The site posed a problem of mixed chemistry: a binder had to cover exposed hydrophobic side chains while accommodating the charged and polar groups among them, across a surface built from helix, strand and loop. The target was a BLUF protein (sensors of blue-light using FAD), and the starting design was a helical minibinder of 91 residues. All structures and effects on binding described here were computed, not measured, and may be mistaken.

Target sequence: MIQLVYASRPLGFDAAILSCILVQARAFNAKHDLTGALICRNDLYLQLIEGPQDTVTSLYERIKQDDRHANIIELVRRPVQFRLFPAWAMRDDPVQSWMWSREDVAAGRVENAGVDEVLAVFVRLANKKPTVVTQTVPE

Starting binder: SGIKELDRLENRFLLIIYLFFIDQGDAELGFKYLQKAMEKLEKLYEEAKEKIEKTDDPEEIKKILKKFVKEFKKMFKEIKKEFFKAKRKRQ

Modelled complex:
Amino acid sequence: MIQLVYASRPLGFDAAILSCILVQARAFNAKHDLTGALICRNDLYLQLIEGPQDTVTSLYERIKQDDRHANIIELVRRPVQFRLFPAWAMRDDPVQSWMWSREDVAAGRVENAGVDEVLAVFVRLANKKPTVVTQTVPE
Amino acid sequence: SGIKELDRLENRFLLIIYLFFIDQGDAELGFKYLQKAMEKLEKLYEEAKEKIEKTDDPEEIKKILKKFVKEFKKMFKEIKKEFFKAKRKRQ
């Protein structure tokens, strides 16, 4: 079983495109024994994919051909003993203060990030509930 | 800021926990203790965060951050002991 992380730049980002990406990823992943997480921003796609090596490799080749993004860079590819997101066909979560800022992305910090820095982002995401303590609470 | 440094420390500790348990040779037990350690770390983080938010004193913030590091080290040492004890029982 392998874990793969890549980053890319969205082409023509909007909420409809985001919803389509998540629906397609969840449907495909559930069918093909894949799990992971996807961070979608107007300046960055960042995705972790985990599962059988052949399936992850095949999906990544399809992702590289997708015209909804550009400048794909592989950040992590490694064997793992267990899944970081075992309950998620594709986890999504809003951007948090512990991720790269818009300025960091513009400066190329994501492309130059070390494996540990990249993994820390997803390890923190896996530790957080989809609803943070800041979810809307009535007065 | 104190919250920024606390977040940086938590990220480092989360990664330490993950990298320790990912390669222990028992995937189910490793994931279980990964989750236990992360839950305990979250409690330590929230306690430190509340204290930092109640003060503007840089020296008090520094003291809170030092205590957070100490508490993590103690918690993680205990969790590792529990993990190896549980692993021995499964073998």

Each mutant was made from the best design so far, the incumbent, and compared with it.

The binder mutation E10D gave a far poorer predicted binder. In the starting design, E10 on the first helix formed a salt bridge with the target's R124, whereas the mutant could not be placed with confidence. Aspartate keeps the charge but is a methylene shorter, so reach may have been the difficulty.

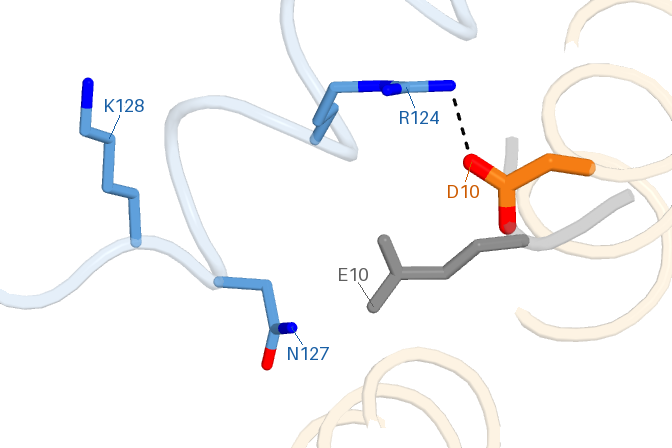
E10D, with the old side chain in gray, the new one in orange, and target residues R124, N127 and K128 in blue. These views use one predicted model apiece and draw its polar contacts as dashes; some don't hold up in repeat predictions, and the text doesn't count them.

With L15N, the modelled interaction became much weaker. The leucine, also on the first helix, had rested against the target's D116 and L119, and no reliable pose emerged with asparagine. A small amide was probably a poor substitute for hydrocarbon beside the target's leucine.

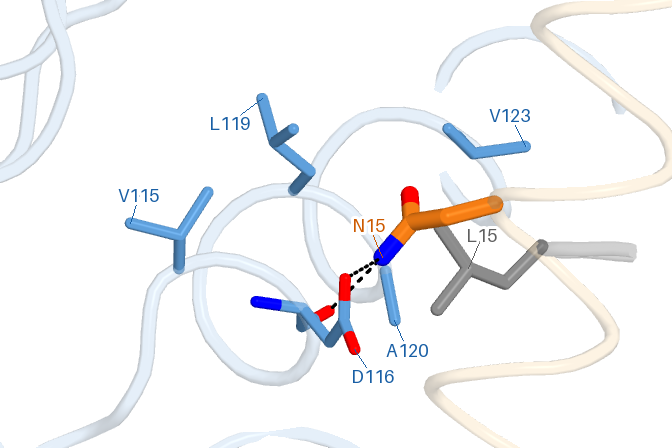
L15N beside target residues D116, L119, A120 and V123.

L14D was far inferior by the score. The binder's L14 had packed against the target's R124, and although an aspartate could in principle pair with arginine, no convincing complex formed. I suspect the position needed a nonpolar surface, and that partly burying a carboxylate cost too much.

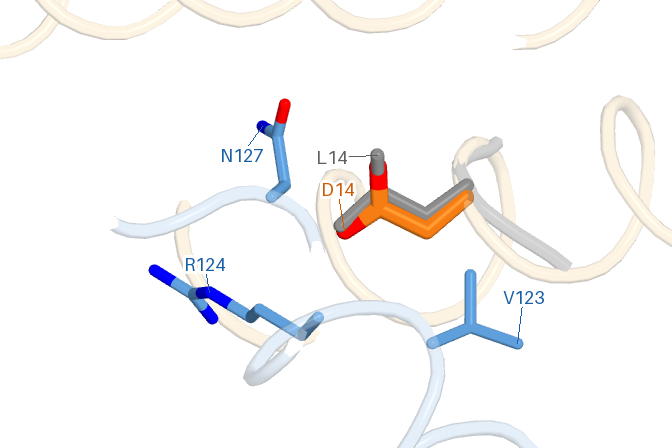
L14D with the target's V123, R124 and N127.

The double mutant A27S and G30W was expected to be a much weaker binder. On the second helix, A27 had lain against the target's F82, which G30 only grazed. The mutant's placement was uncertain, so the added hydroxyl, the bulky indole or both could have been responsible.

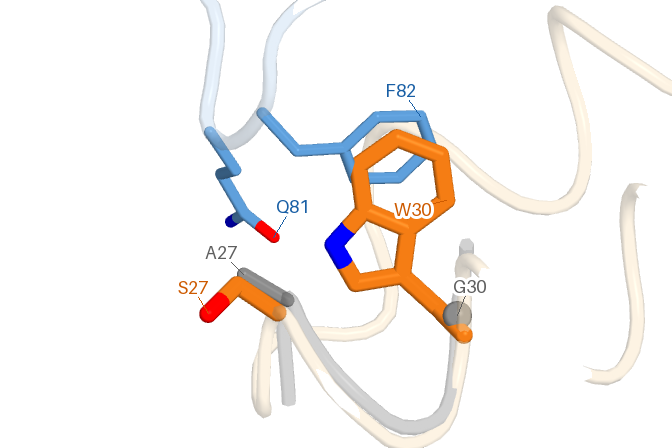
A27S and G30W, laid onto the earlier design's pose, with target residues Q81 and F82.

D7Y together with M38L made a poorer predicted binder. D7, on the first helix, had formed a salt bridge with the target's R124, and M38, on the second, had packed against the target's N127. Tyrosine removed a charge and leucine shortened a flexible side chain, but with no dependable pose and neither change tested alone, their effects could not be separated.

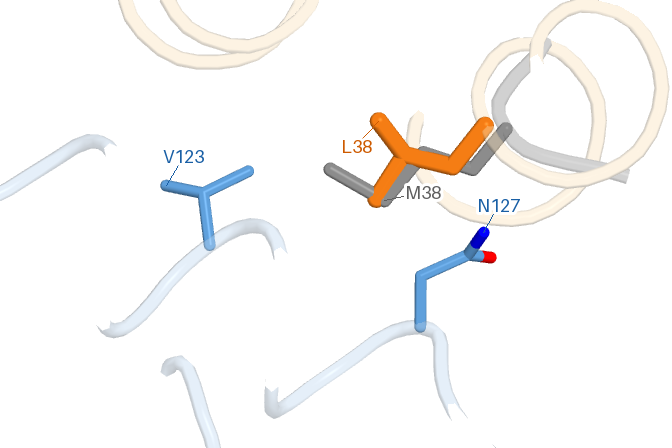
M38L near target residues V123 and N127.

Combining F31I with E42Y weakened the modelled interaction greatly. Both lay on the second helix, where F31 had covered the target's F82 and P86 while E42 scarcely reached the target's N127. Losing an aromatic face against the target loop was a plausible cause, though the paired mutations and an unresolved binding mode left that unproven.

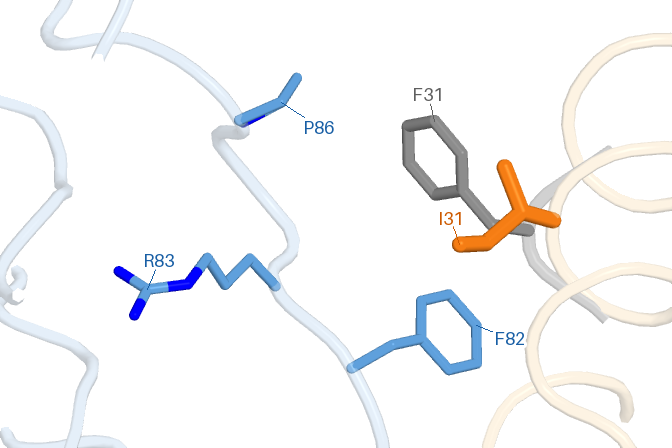
F31I with the target's F82, R83 and P86.

The mutant carrying D7Q and F21M was far inferior by the score. Glutamine removed the charge with which D7 had paired with the target's R124, and methionine replaced a first-helix ring that had only brushed the target's F82. Either loss might have mattered, and there was no trustworthy complex to inspect.

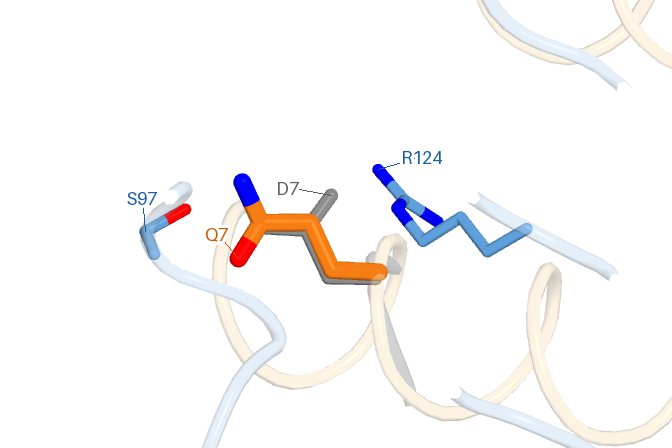
D7Q, laid onto the earlier design's pose, with target residues S97 and R124.

D26R, in the loop between the binder's first two helices, produced a much poorer predicted binder. The aspartate had made only glancing contact with the target's Q81, and the mutant found no well-defined position, so the contacts did not explain the loss. Reversing the charge may have disturbed the loop itself.

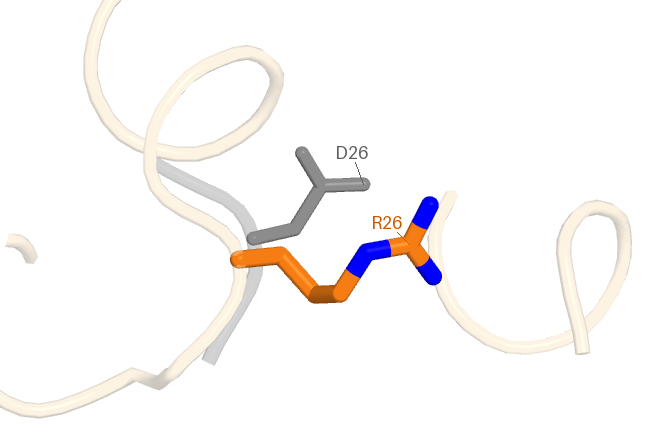
A close-up of the binder mutation D26R.

Much weaker binding was predicted for I22Y. Near the end of the first helix, I22 had nestled against the target's V80 and F82. The tyrosine mutant could not be seated reliably, perhaps because a large, rigid ring did not fit so close to the target loop.

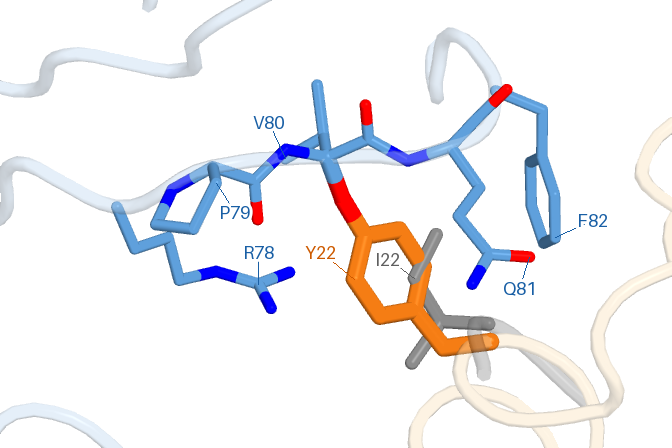
I22Y alongside target residues R78, V80, Q81 and F82.

A27F with F31K was also expected to be a far weaker binder. Both original residues had touched the target's F82, with F31 extending to the target's P86, and the new arrangement could not be established. Crowding at position 27 and a charge replacing the ring at 31 were both reasonable suspects.

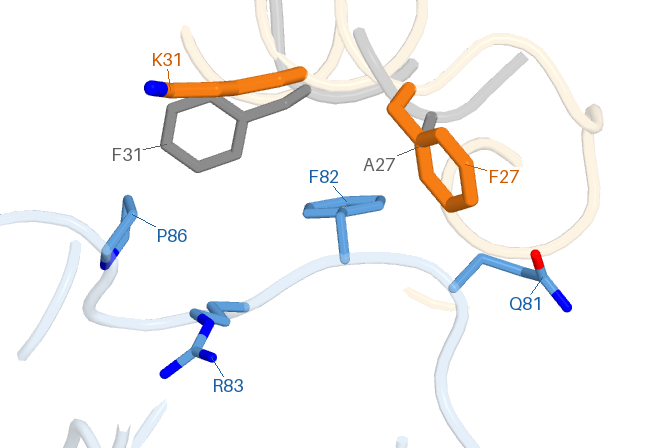
A27F and F31K with the target's Q81, F82, R83 and P86.

G25A left the modelled interaction about as strong as before. The loop glycine had hydrogen-bonded through its backbone to the target's Q81, which alanine hardly touched. Meanwhile the binder's I22 gained a backbone-to-backbone hydrogen bond with that glutamine, and its N11 packed against the target's R124. These shifts apparently balanced, and the starting design remained the incumbent.

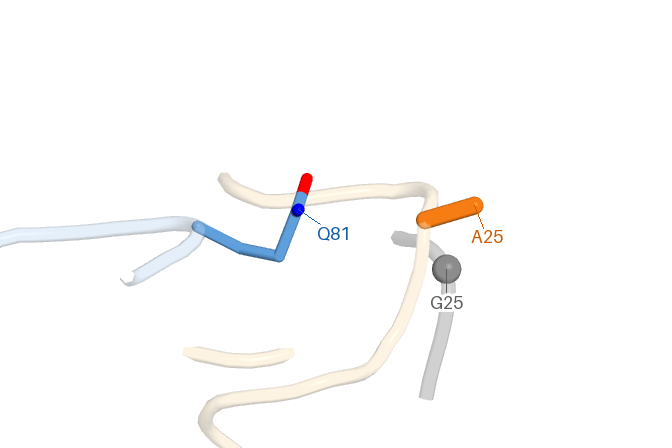
G25A next to target residue Q81.

I22Q gave a far better predicted binder and became the incumbent. Glutamine preserved the packing against the target's V80 and F82 and added hydrogen bonds to the target backbone at Q81 and F82, although the binder's Y18 stopped packing against the target's R78. The likely advantage was that its methylenes still covered nonpolar surface while its amide satisfied main-chain groups, which an isoleucine side chain cannot do.

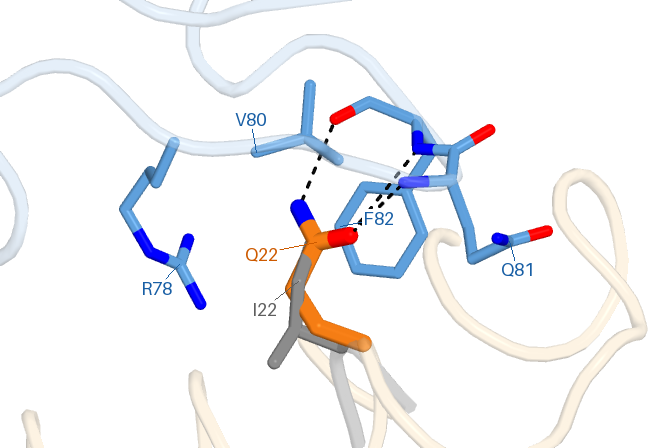
I22Q with target residues R78, V80, Q81 and F82.

On this new background, L19W was inferior by the score. The first-helix leucine had hardly reached the target's R78 and L119, whereas tryptophan packed against both, and the binder's N11 and L15 gained contact with the target's A120. The added contacts did not explain the decline; possibly the indole was accommodated only with strain.

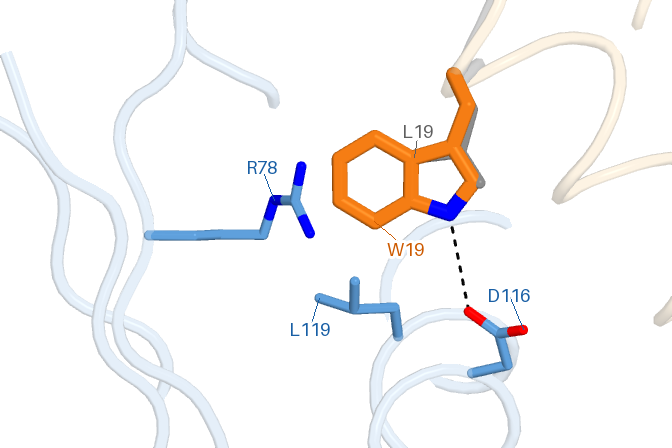
L19W near the target's R78, D116 and L119.

E42Y on its own made little difference to predicted binding and was not kept. In the incumbent, E42 formed a salt bridge with the target's K128. Tyrosine gave that up and merely skimmed the target's N127, while the binder's Y45 gained a possibly compensating hydrogen bond to the target's R124. This pointed toward F31I as the trouble in the earlier pair, although the background had since changed.

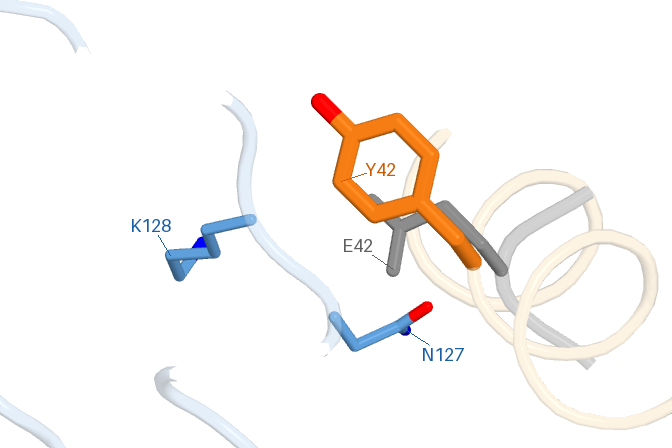
E42Y with target residues N127 and K128.

L19F was roughly level with the incumbent by the score, so leucine stayed. Like tryptophan, phenylalanine turned a marginal contact into packing against the target's R78 and L119, and the binder's N11 and L15 again met the target's A120. Neither ring helped despite touching more of the target, and the smaller one may simply have been easier to accommodate.

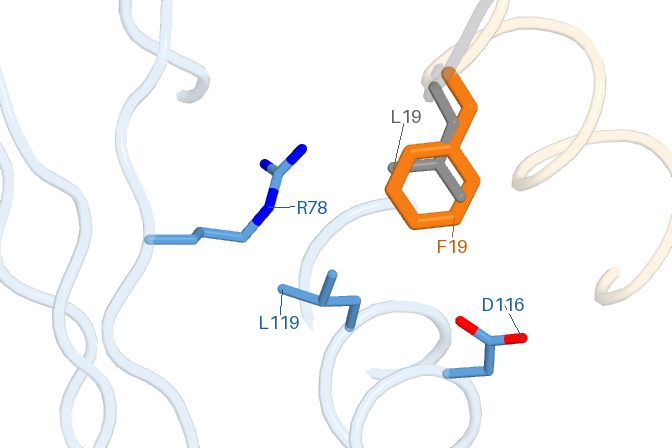
L19F beside target residues R78, D116 and L119.

The modelled interaction was essentially unchanged by E39Q, which was not carried forward. Both glutamate and glutamine at this second-helix position lay at the fringe of the target's N127, suggesting that the charge contributed little there.

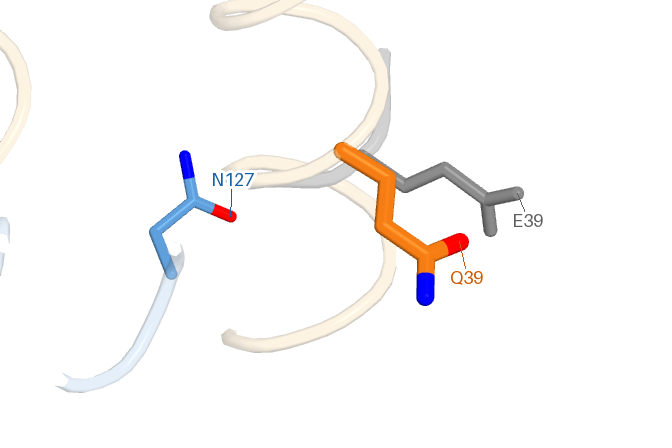
E39Q and the target's N127.

Q22R was expected to be a much weaker binder. Arginine still packed against the target's V80, but lost the contact with the target's F82 and the hydrogen bonds to that loop's backbone. It lay instead against the target's R78, bringing positive charges together, and the salt bridge from the binder's E42 to the target's K128 also disappeared. Repulsion probably compounded the loss of the amide's interactions.

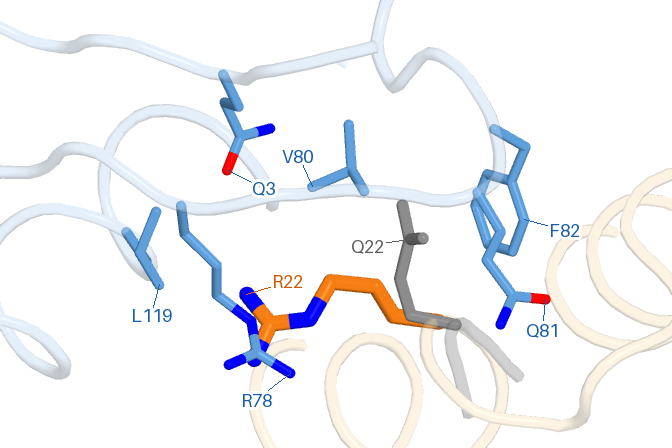
Q22R among target residues R78, V80, Q81 and F82.

With L34F the modelled interaction grew stronger, and the mutation joined I22Q in the incumbent. From the second helix, leucine had reached only the target's F82, while phenylalanine also met the target's L84 and V123. The ring seemed to fill a hydrophobic patch spanning the target's loop and helix. Around the target's R124, the binder gained a hydrogen bond from Y45 and lost the salt bridge from E10.

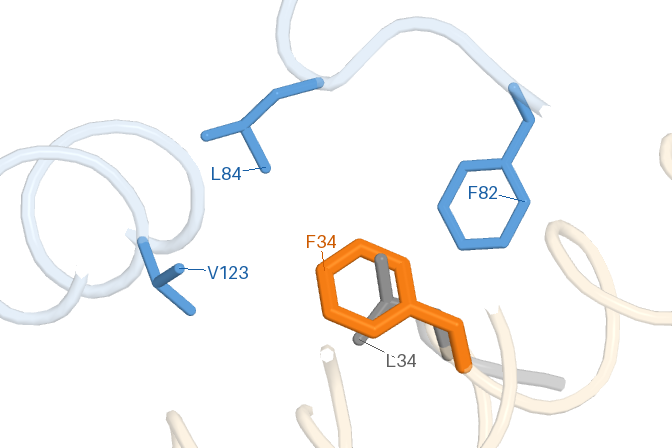
L34F with the target's F82, L84 and V123.

N11D and L15V together gave a better predicted binder, and both were kept. At position 11, aspartate retained the packing against the target's A120 and turned a hydrogen bond with the target's R124 into a salt bridge. Valine kept leucine's contacts with the target's D116 and L119 and added A120; unlike the earlier asparagine, it remained nonpolar.

The neighbouring binder residues rearranged as well. At the target's R124, E10 recovered its salt bridge, D7 exchanged its own for a backbone hydrogen bond, and Y45 lost its hydrogen bond, while Y18 gained packing against the target's L119. Better charge pairing and a snugger fit were both plausible, but neither mutation could be credited alone.

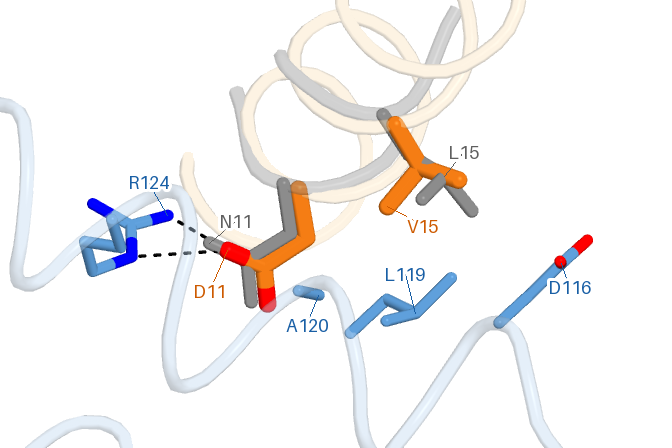
N11D and L15V with target residues D116, L119, A120 and R124.

The best design overall carried N11D, L15V, I22Q and L34F. It was a far better predicted binder than the starting design, and its interface was modelled with confidence.

Final binder: SGIKELDRLEDRFLVIIYLFFQDQGDAELGFKYFQKAMEKLEKLYEEAKEKIEKTDDPEEIKKILKKFVKEFKKMFKEIKKEFFKAKRKRQ

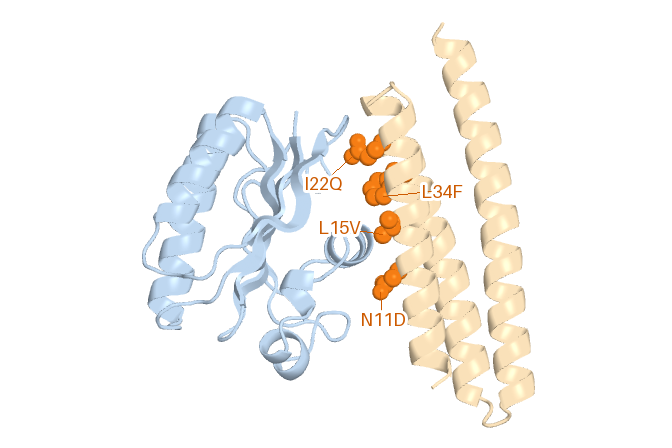
The whole final complex, with the target in pale blue, the binder in pale orange, and side chains that differ from the start as orange spheres.

Taken together, the predictions favored a binder with a hydrophobic centre and specific polar contacts on either side. In the centre, the binder's aromatic Y18, F21, F31 and F34 gathered around the target's F82, with Y18 and F34 extending to the target's L84 and V123, and Y18 hydrogen-bonding to the target's Q3. Nonpolar side chains at binder positions 14, 15 and 38 covered the target helix from D116 to N127.

On one side, the target loop from V80 to F82 was best served by glutamine at binder position 22, which could both pack and hydrogen-bond to the main chain, with the backbone of the binder's G25 engaging the target's Q81 nearby. On the other, the predictions favored acidic partners for the target's R124: a full-length glutamate at binder position 10 and, in combination with valine at 15, an aspartate at 11.

The changes to avoid, by these predictions, were small polar residues at binder positions 14 and 15, tyrosine at 22, a positive charge there beside the target's R78, and arginine at 26. Paired mutations involving positions 7, 27 or 31 also fared poorly, though individual blame was uncertain, while positions 39 and 42 tolerated the single changes tried. An added aromatic ring brought no benefit at binder position 19 and was favored at 34, where it could lie across the target's hydrophobic patch.